# Designing a minibinder against 11945_t:CDS:1

The target is 11945_t:CDS:1 from Glomeromycetes, possibly a single domain of that protein.

Target sequence: MSQKLSSTCYSTSSVSKTNLLSSLSSPSRSTKKRSIEIQAPTVLTCLTPKTCQLITIEYSIHACSSRLSRELEKVFPEVAADLGRCLVVPTFQKCEHDLVGVGPLVDKERDAKLEAFIEWGTSICEKLRQYGHWADITDPASGFPVFSSPGPSMYPDVEGAQQLLKYDVQNAGCCHILLHPQWGSKNYPATLFTTADADTLKNVISDCFRTESSKESY

Starting minibinder: MRKPIVAVEDEDGSASMILMPEGDGYALHVSSDGKKVVIEFDREFVEKLTLWDKYALFSYILMDLHKAGIIPKDKLTALFKRLHESLRR

Modelled complex:
């Protein structure tokens, strides 16, 4: 009737980071951009809708390359046929701490940034889906989709963003740290995806959140 | 008898994931269409989990159970969504 399993097969320190990372971290992944930048990095300062966190979040919009869309088929198999027209939105929240560190202050900020991204991304995805477009985010802690049926692979936010942006990446043992041009290692990376057109996506982001004009928003 | 720490189920109640105190620790009970799995945890282990840790751990457990044929894809998706809703409270 029921099966019992030991928790010794699961560890919080290793489950989320290296031993379960997806094939999206292919060694042949090029730093040359194959994706087309549709909107340059733009910074928002906004309040999250449920927990009312004041956040600073940068986002950019890119058209999927054929390589990236093929990798995304393993993350979002239900929409594989549409991923050739997928837009990918890497995001970075500004942080007070280096979130690869340890300690209760880092843990608390990491949890807060996770909650903030889930709220920010879910608000956009729900509006896009109301308009009849597919949209999703991946959970930054697990790499699996929040809305769609998960595939066999998780999405690695830092490695994915490296494919789309010219930001540096530093290896720190078992993890990769994205070096944001303005915030250095004090960032929280997370990613949103949609098959909506770029103008629809831009309008939904603006409607969901009051846009503070960034110095790069044109 | 005891209140669950996390309790999520799909809309028709045919799939559920419930974390409850049991004995000196905790047990995660996963049920899908009559199939049941119980995963036991030490108290100290569960009490050290941050929100990030809970999302990662329970998501991987649900995925592993799906790969093992215990949870079908539609139930997996429903439980993932409910997990996000439950852990944000």
């Amino acid at each position: 009737m029921s099966q019992k399993l030991s928790s010794t097969c699961y560890s919080t320190s290793s489950v989320s980071k290296t031993n379960l990372l997806s094939s999206l971290s292919s060694p042949s992944r090029s730093t040359k951009k194959r994706s087309i930048e549709i909107q340059a990095p733009t910074v928002l300062t906004c309040l999250t809708p449920k927990t009312c966190q004041l956040i600073t979040i940068e986002y950019s919009i890119h058209a999927c390359s054929s390589r990236l869309s093929r990798e995304l088929e393993k993350v979002f198999p239900e929409v594989a046929a549409d991923l050739g027209r997928c837009l990918v939105v890497p995001t970075f929240q500004k942080c007070e701490h280096d979130l690869v560190g340890v300690g209760p202050l880092v843990d608390k900020e990491r949890d807060a940034k996770l909650e903030a991204f889930i709220e920010w991304g879910t608000s956009i995805c729900e509006k896009l889906r109301q308009y009849g477009h597919w949209a999703d985010i991946t959970d930054p802690a697990s790499g699996f989709p929040v809305f769609s049926s998960p595939g066999p692979s998780m999405y690695p936010d830092v490695e994915g963003a490296q494919q789309l942006l010219k930001y540096d990446v530093q290896n720190a043992g078992c993890c990769h740290i994205l070096l944001h041009p303005q915030w250095g290692s004090k960032n929280y990376p997370a990613t949103l995806f949609t098959t909506a057109d770029a103008d629809t996506l831009k309008n939904v982001i603006s409607d969901c959140f009051r846009t503070e004009s960034s110095k790069e928003s044109y | 008898m005891r209140k669950p720490i996390v309790a999520v189920e799909d809309e028709d109640g045919s799939a559920s994931m419930i974390l409850m105190p049991e004995g000196d620790g905790y047990a995660l009970h996963v049920s899908s269409d009559g199939k049941k799995v119980v995963i036991e945890f030490d108290r100290e282990f569960v009490e050290k989990l941050t929100l990030w840790d809970k999302y990662a751990l329970f998501s991987y457990i649900l995925m592993d159970l799906h790969k093992a044929g215990i949870i079908p894809k539609d139930k997996l998706t429903a439980l993932f969504k409910r997990l996000h809703e439950s852990l944000r409270r």

All structures and binding outcomes here come from computation, not from experiments.

## F45L + K81H + H84A

How do the binder edits F45L + K81H + H84A compare with the template, meaning the best design so far?

The variant underperforms in silico and has no reliable pose. In the template, F45 rests on target T12, H84 meets target D139 and V146, and K81 grazes V146. Shrinking two rings may cost packing, but no edit can be singled out.

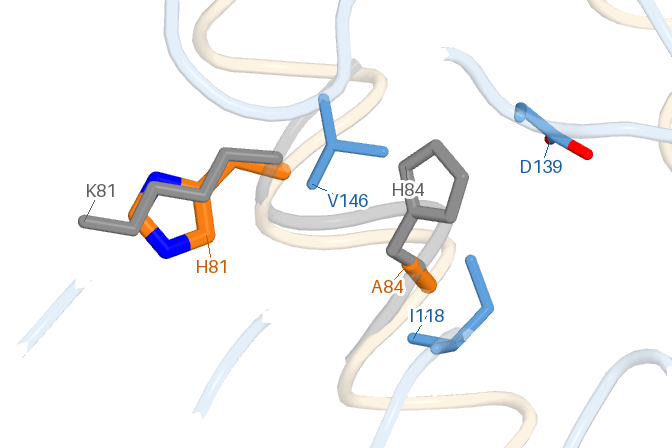
H84A and K81H overlaid on the template's pose near target I118, D139 and V146, with old side chains gray, new ones orange and target residues blue. Dashes in these pictures mark polar contacts in a single prediction; some don't hold up in repeat predictions, and the text doesn't count them.

## D10S + Y60H

What happens with D10S + Y60H?

Predicted affinity increases sharply, and both edits enter the template. In the binder's second helix, H60 keeps the tyrosine's hydrogen bond to the target S142 backbone and its packing on S142 and F144, and adds target V15. The smaller polar ring may fit better. Binder loop position 10 makes no lasting contact as either residue, but other contacts shift, so the credit cannot be divided.

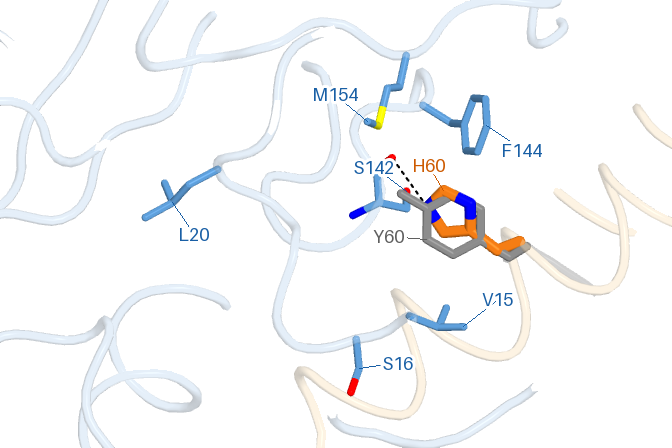
Y60H beside target V15, S142 and F144.

## R88S

What does R88S do at the end of the binder's third helix?

It outperforms the template in silico and is carried forward. R88 lies against target I118, which serine only brushes. The arginine sits near target K50 in the starting model, so removing its positive charge may relieve repulsion.

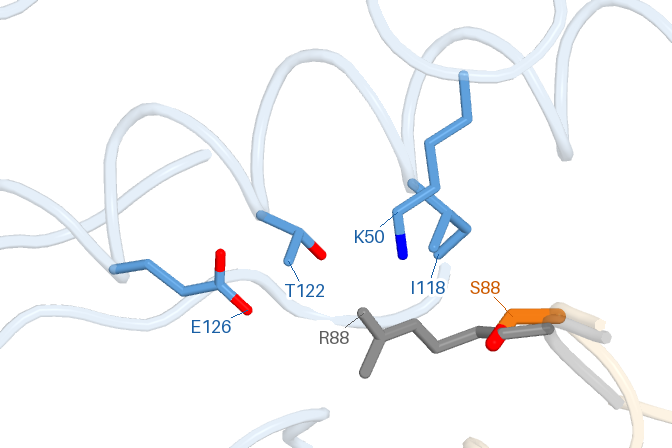
R88S with target K50, I118, T122 and E126.

## A56D

How does the second helix respond to A56D?

Predicted affinity decreases steeply, and the model cannot place the binder with confidence. Binder A56 sits against target A141. Such a methyl-to-methyl contact probably leaves little room for a larger side chain, and burying a charge would add to the cost.

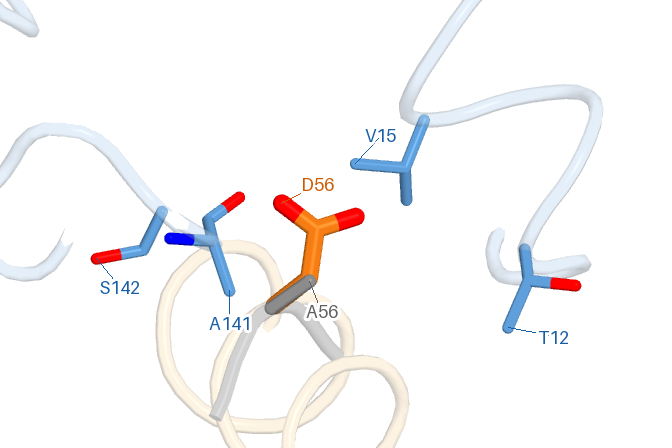
A56D overlaid on the template's pose near target A141 and S142.

## Y55W + L76N

What follows from Y55W + L76N?

This variant underperforms badly in silico, with no dependable pose. Binder Y55 lies on target L114 and D139, and binder L76 on target P150. Tryptophan may crowd the first site, while asparagine offers a polar amide to a nonpolar proline ring. Either could be responsible.

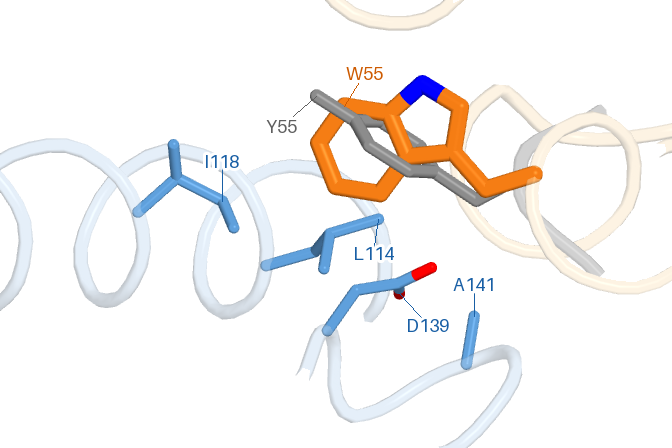
Y55W overlaid on the template's pose near target L114, I118 and D139.

## F45I + A56M

How does F45I + A56M fare?

Predicted affinity decreases markedly, and the pose becomes uncertain. Binder F45, which touches target S11 in this template, loses its ring, while a long side chain replaces the alanine facing target A141. Crowding at 56 would also fit the A56D result, though F45I may contribute.

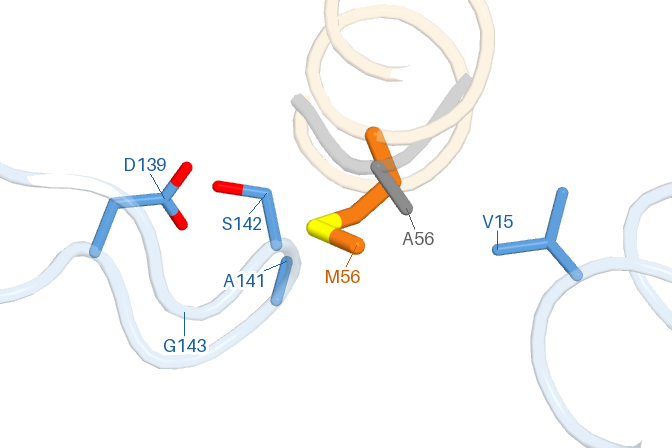
A56M overlaid on the template's pose near target D139, A141 and S142.

## E40R + F80V

What is the effect of E40R + F80V?

The pair underperforms by a wide margin in silico and yields no trustworthy pose. E40, on the binder's fourth strand, forms a salt bridge with target K4, so arginine would turn attraction into repulsion. Valine may also be too short to replace binder F80 against target F144 and P150. The two effects cannot be separated.

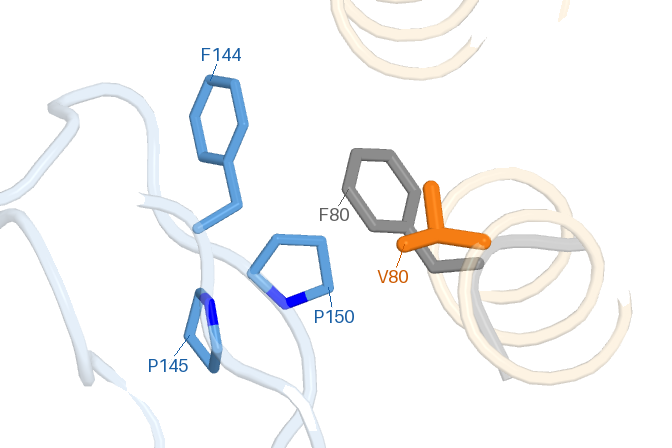
F80V overlaid on the template's pose near target F144, P145 and P150.

## K36E + F41Y + H60N

Where does K36E + F41Y + H60N leave the design?

Predicted affinity decreases greatly, with no clear placement on the target. Binder K36 makes backbone hydrogen bonds to target M1 and Q3, F41 touches target S7, and H60 engages target S142 and F144. Asparagine lacks the ring that histidine and tyrosine share, which may matter, but the charge reversal and added hydroxyl are also candidates.

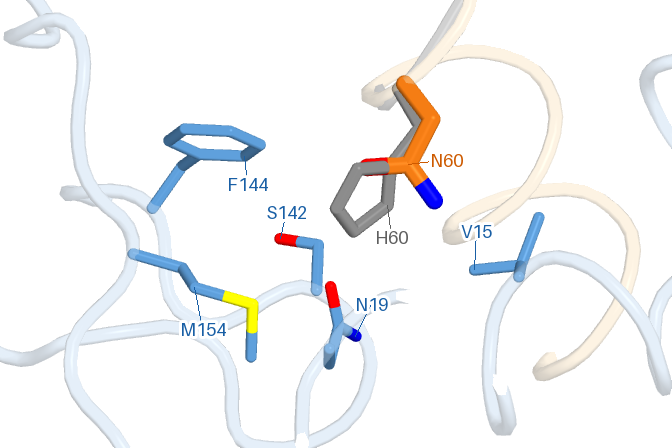
H60N overlaid on the template's pose near target V15, S142 and F144.

## K35P + T50S

What comes of K35P + T50S?

The variant heavily underperforms in silico, and its pose is unresolved. Binder K35 hardly reaches target M1, but proline lacks a backbone NH and could distort the strand that pairs with the target. Serine removes a methyl from binder T50, a loop residue resting on target D107. Neither edit is tested alone.

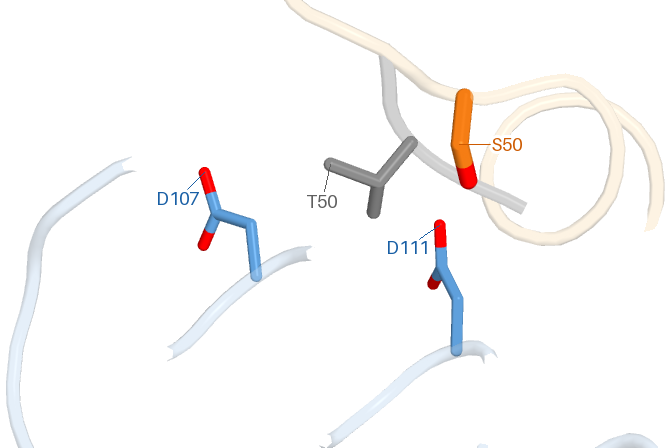
T50S overlaid on the template's pose near target D107 and D111.

## D64E + F80G

How does D64E + F80G compare with the template?

A large decrease in predicted affinity comes with an unreliable pose. Binder D64 hydrogen-bonds to target Y10, and an extra methylene could misalign that bond. Glycine at 80 removes the side chain covering target F144 and P150 and may loosen the helix. Both are plausible causes.

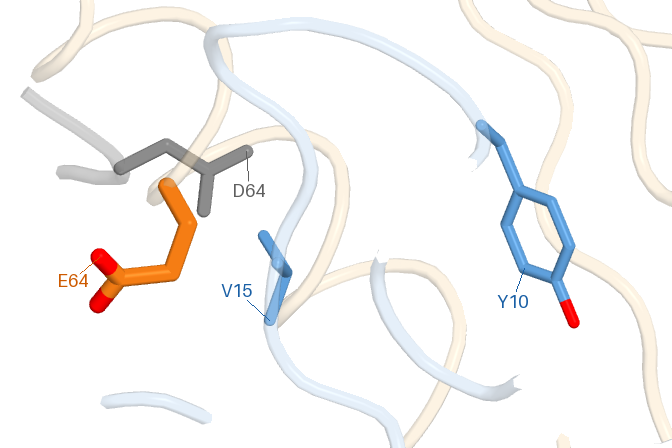
D64E beside target Y10 and V15.

## K81N

What does K81N change in the third helix?

Predicted affinity decreases sharply, and no convincing pose emerges. Binder K81 has no persistent target contact in this template, so the contacts do not explain the result. Asparagine, like the histidine tried earlier, favors helices less than lysine does, which might unsettle the binder.

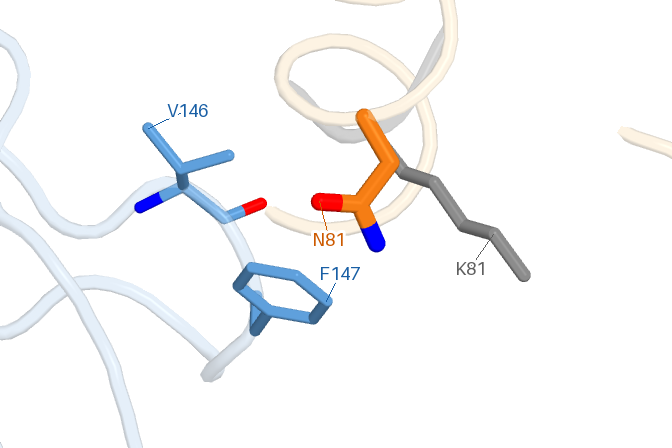
K81N overlaid on the template's pose near target V146 and F147.

## W52T

What happens when W52T is made near the start of the second helix?

The variant outperforms in silico and becomes the template. Binder W52 packs against target R110, L114 and A141, with a backbone hydrogen bond to target D111. Threonine gives up L114 and A141, keeps the rest and adds a second hydrogen bond to D111. A small hydroxyl-bearing side chain appears to suit this charged spot better than a bulky ring.

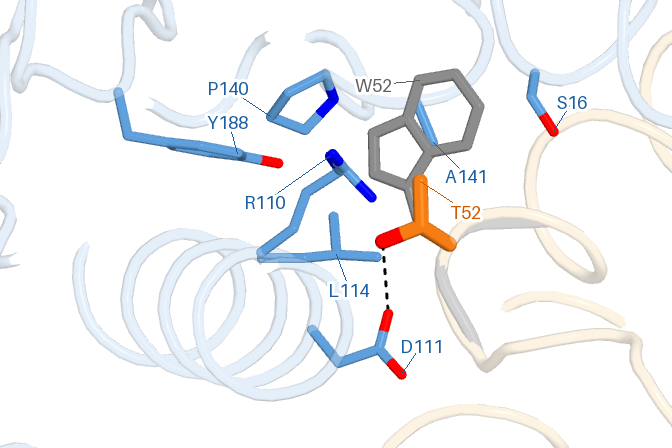
W52T among target R110, D111, L114 and A141.

## S86A

How does S86A affect predicted binding?

Predicted affinity is essentially unchanged, and the template stays. Neither residue at binder position 86 holds a contact with the target. Elsewhere, binder D53 gains a contact with target T12, while binder K73 loses its hydrogen bond to the target P150 backbone.

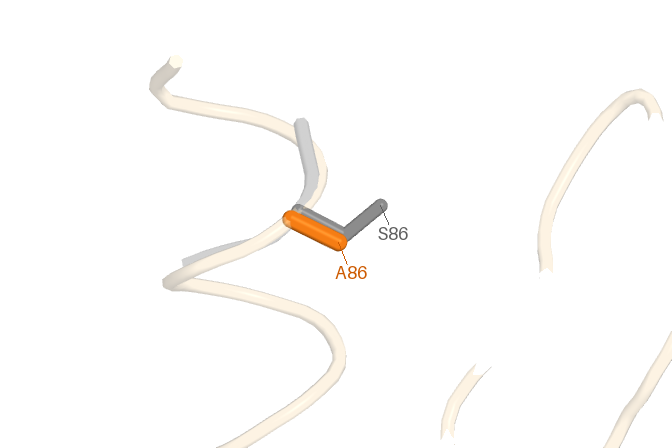
S86A, with no target residue close enough to draw.

## F80M

What does F80M do on its own?

It performs on a par with the template in silico and is not adopted. Binder M80 covers target F144 and P150 just as phenylalanine does. Alongside the valine and glycine variants, this suggests the site needs hydrophobic bulk but not necessarily a ring.

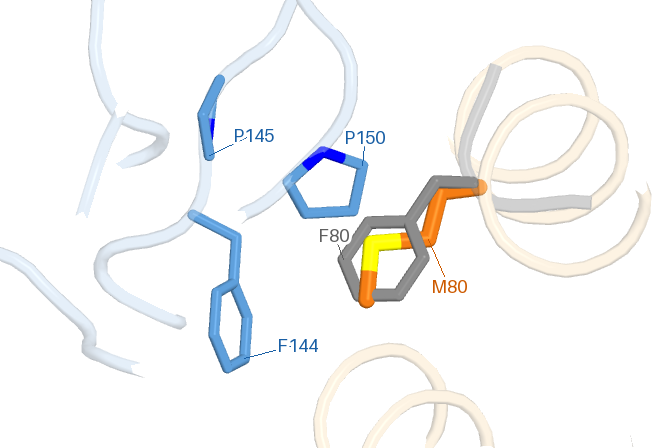
F80M against target F144, P145 and P150.

## M17F + S59G + K73Q

What results from M17F + S59G + K73Q?

Predicted affinity increases, and all three edits join the template. Binder Q73 keeps the lysine's hydrogen bond to the target P150 backbone, so that bond needs no charge. Binder position 17 stays out of steady contact, and G59 skims target S142 and F144, losing the serine's faint touch on D139. Binder H84 gains a hydrogen bond to target D139, which may help, but no single edit can be credited.

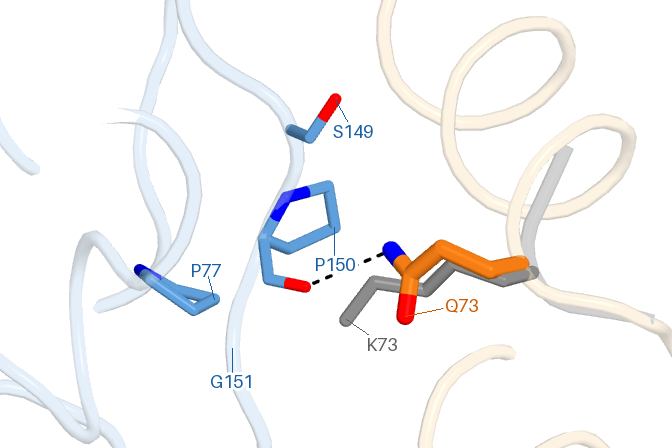
K73Q near target S149, P150 and G151.

## G34S

How does G34S fare in the loop before the fourth strand?

Predicted affinity holds about level, so the template is retained. Binder G34 barely reaches target M1, whereas S34 forms a backbone hydrogen bond with it. A bond at a chain end, which is probably mobile, may be worth little.

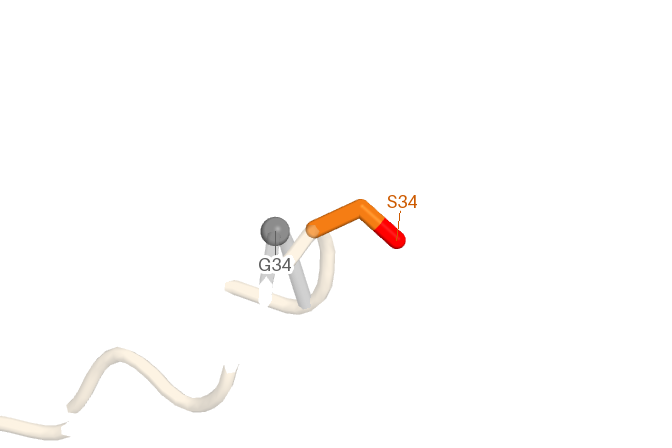
G34S, with no target residue drawn.

## The best design

The best design carries D10S + M17F + W52T + S59G + Y60H + K73Q + R88S. It far outperforms the start in silico, and its interface is predicted with confidence.

Final sequence: MRKPIVAVESEDGSASFILMPEGDGYALHVSSDGKKVVIEFDREFVEKLTLTDKYALFGHILMDLHKAGIIPQDKLTALFKRLHESLSR

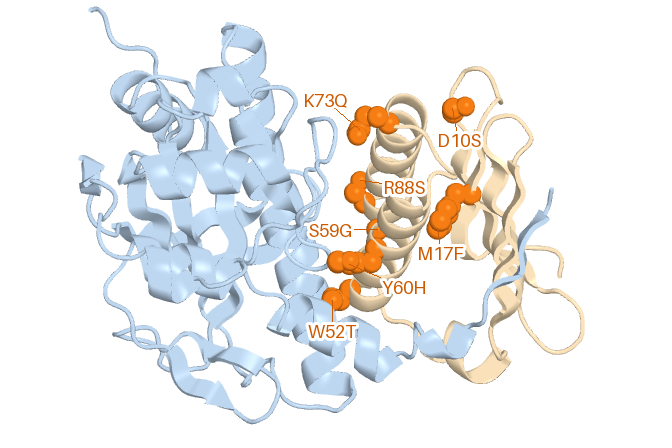
The final complex, with the target pale blue, the binder pale orange and side chains that differ from the start as orange spheres.

## What this target wants

The predictions favor a binder whose strand residues 36–38 pair with the backbone of target Q3 and L5, with an acidic residue at binder 40 facing target K4.

In the second helix, they favor threonine at 52 bonding to target D111, tyrosine at 55 over target L114 and a small alanine at 56 against target A141. A polar ring at 60, histidine in the best design, engages target S142 and F144, while aspartate at 64 bonds to target Y10.

The target patch around F144 and P150 appears to want large hydrophobic side chains, supplied by binder M63, L76 and either phenylalanine or methionine at 80. Binder Q73, T77 and H84 add hydrogen bonds around it, and serine is preferred to arginine at 88.

The clearest edits to avoid are A56D and K81N, each of which sharply lowers predicted affinity alone. Proline at 35, a positive charge at 40, smaller residues at 45 or 80, bulk at 56 and a polar residue at 76 also look unfavorable, though that evidence comes from combined edits.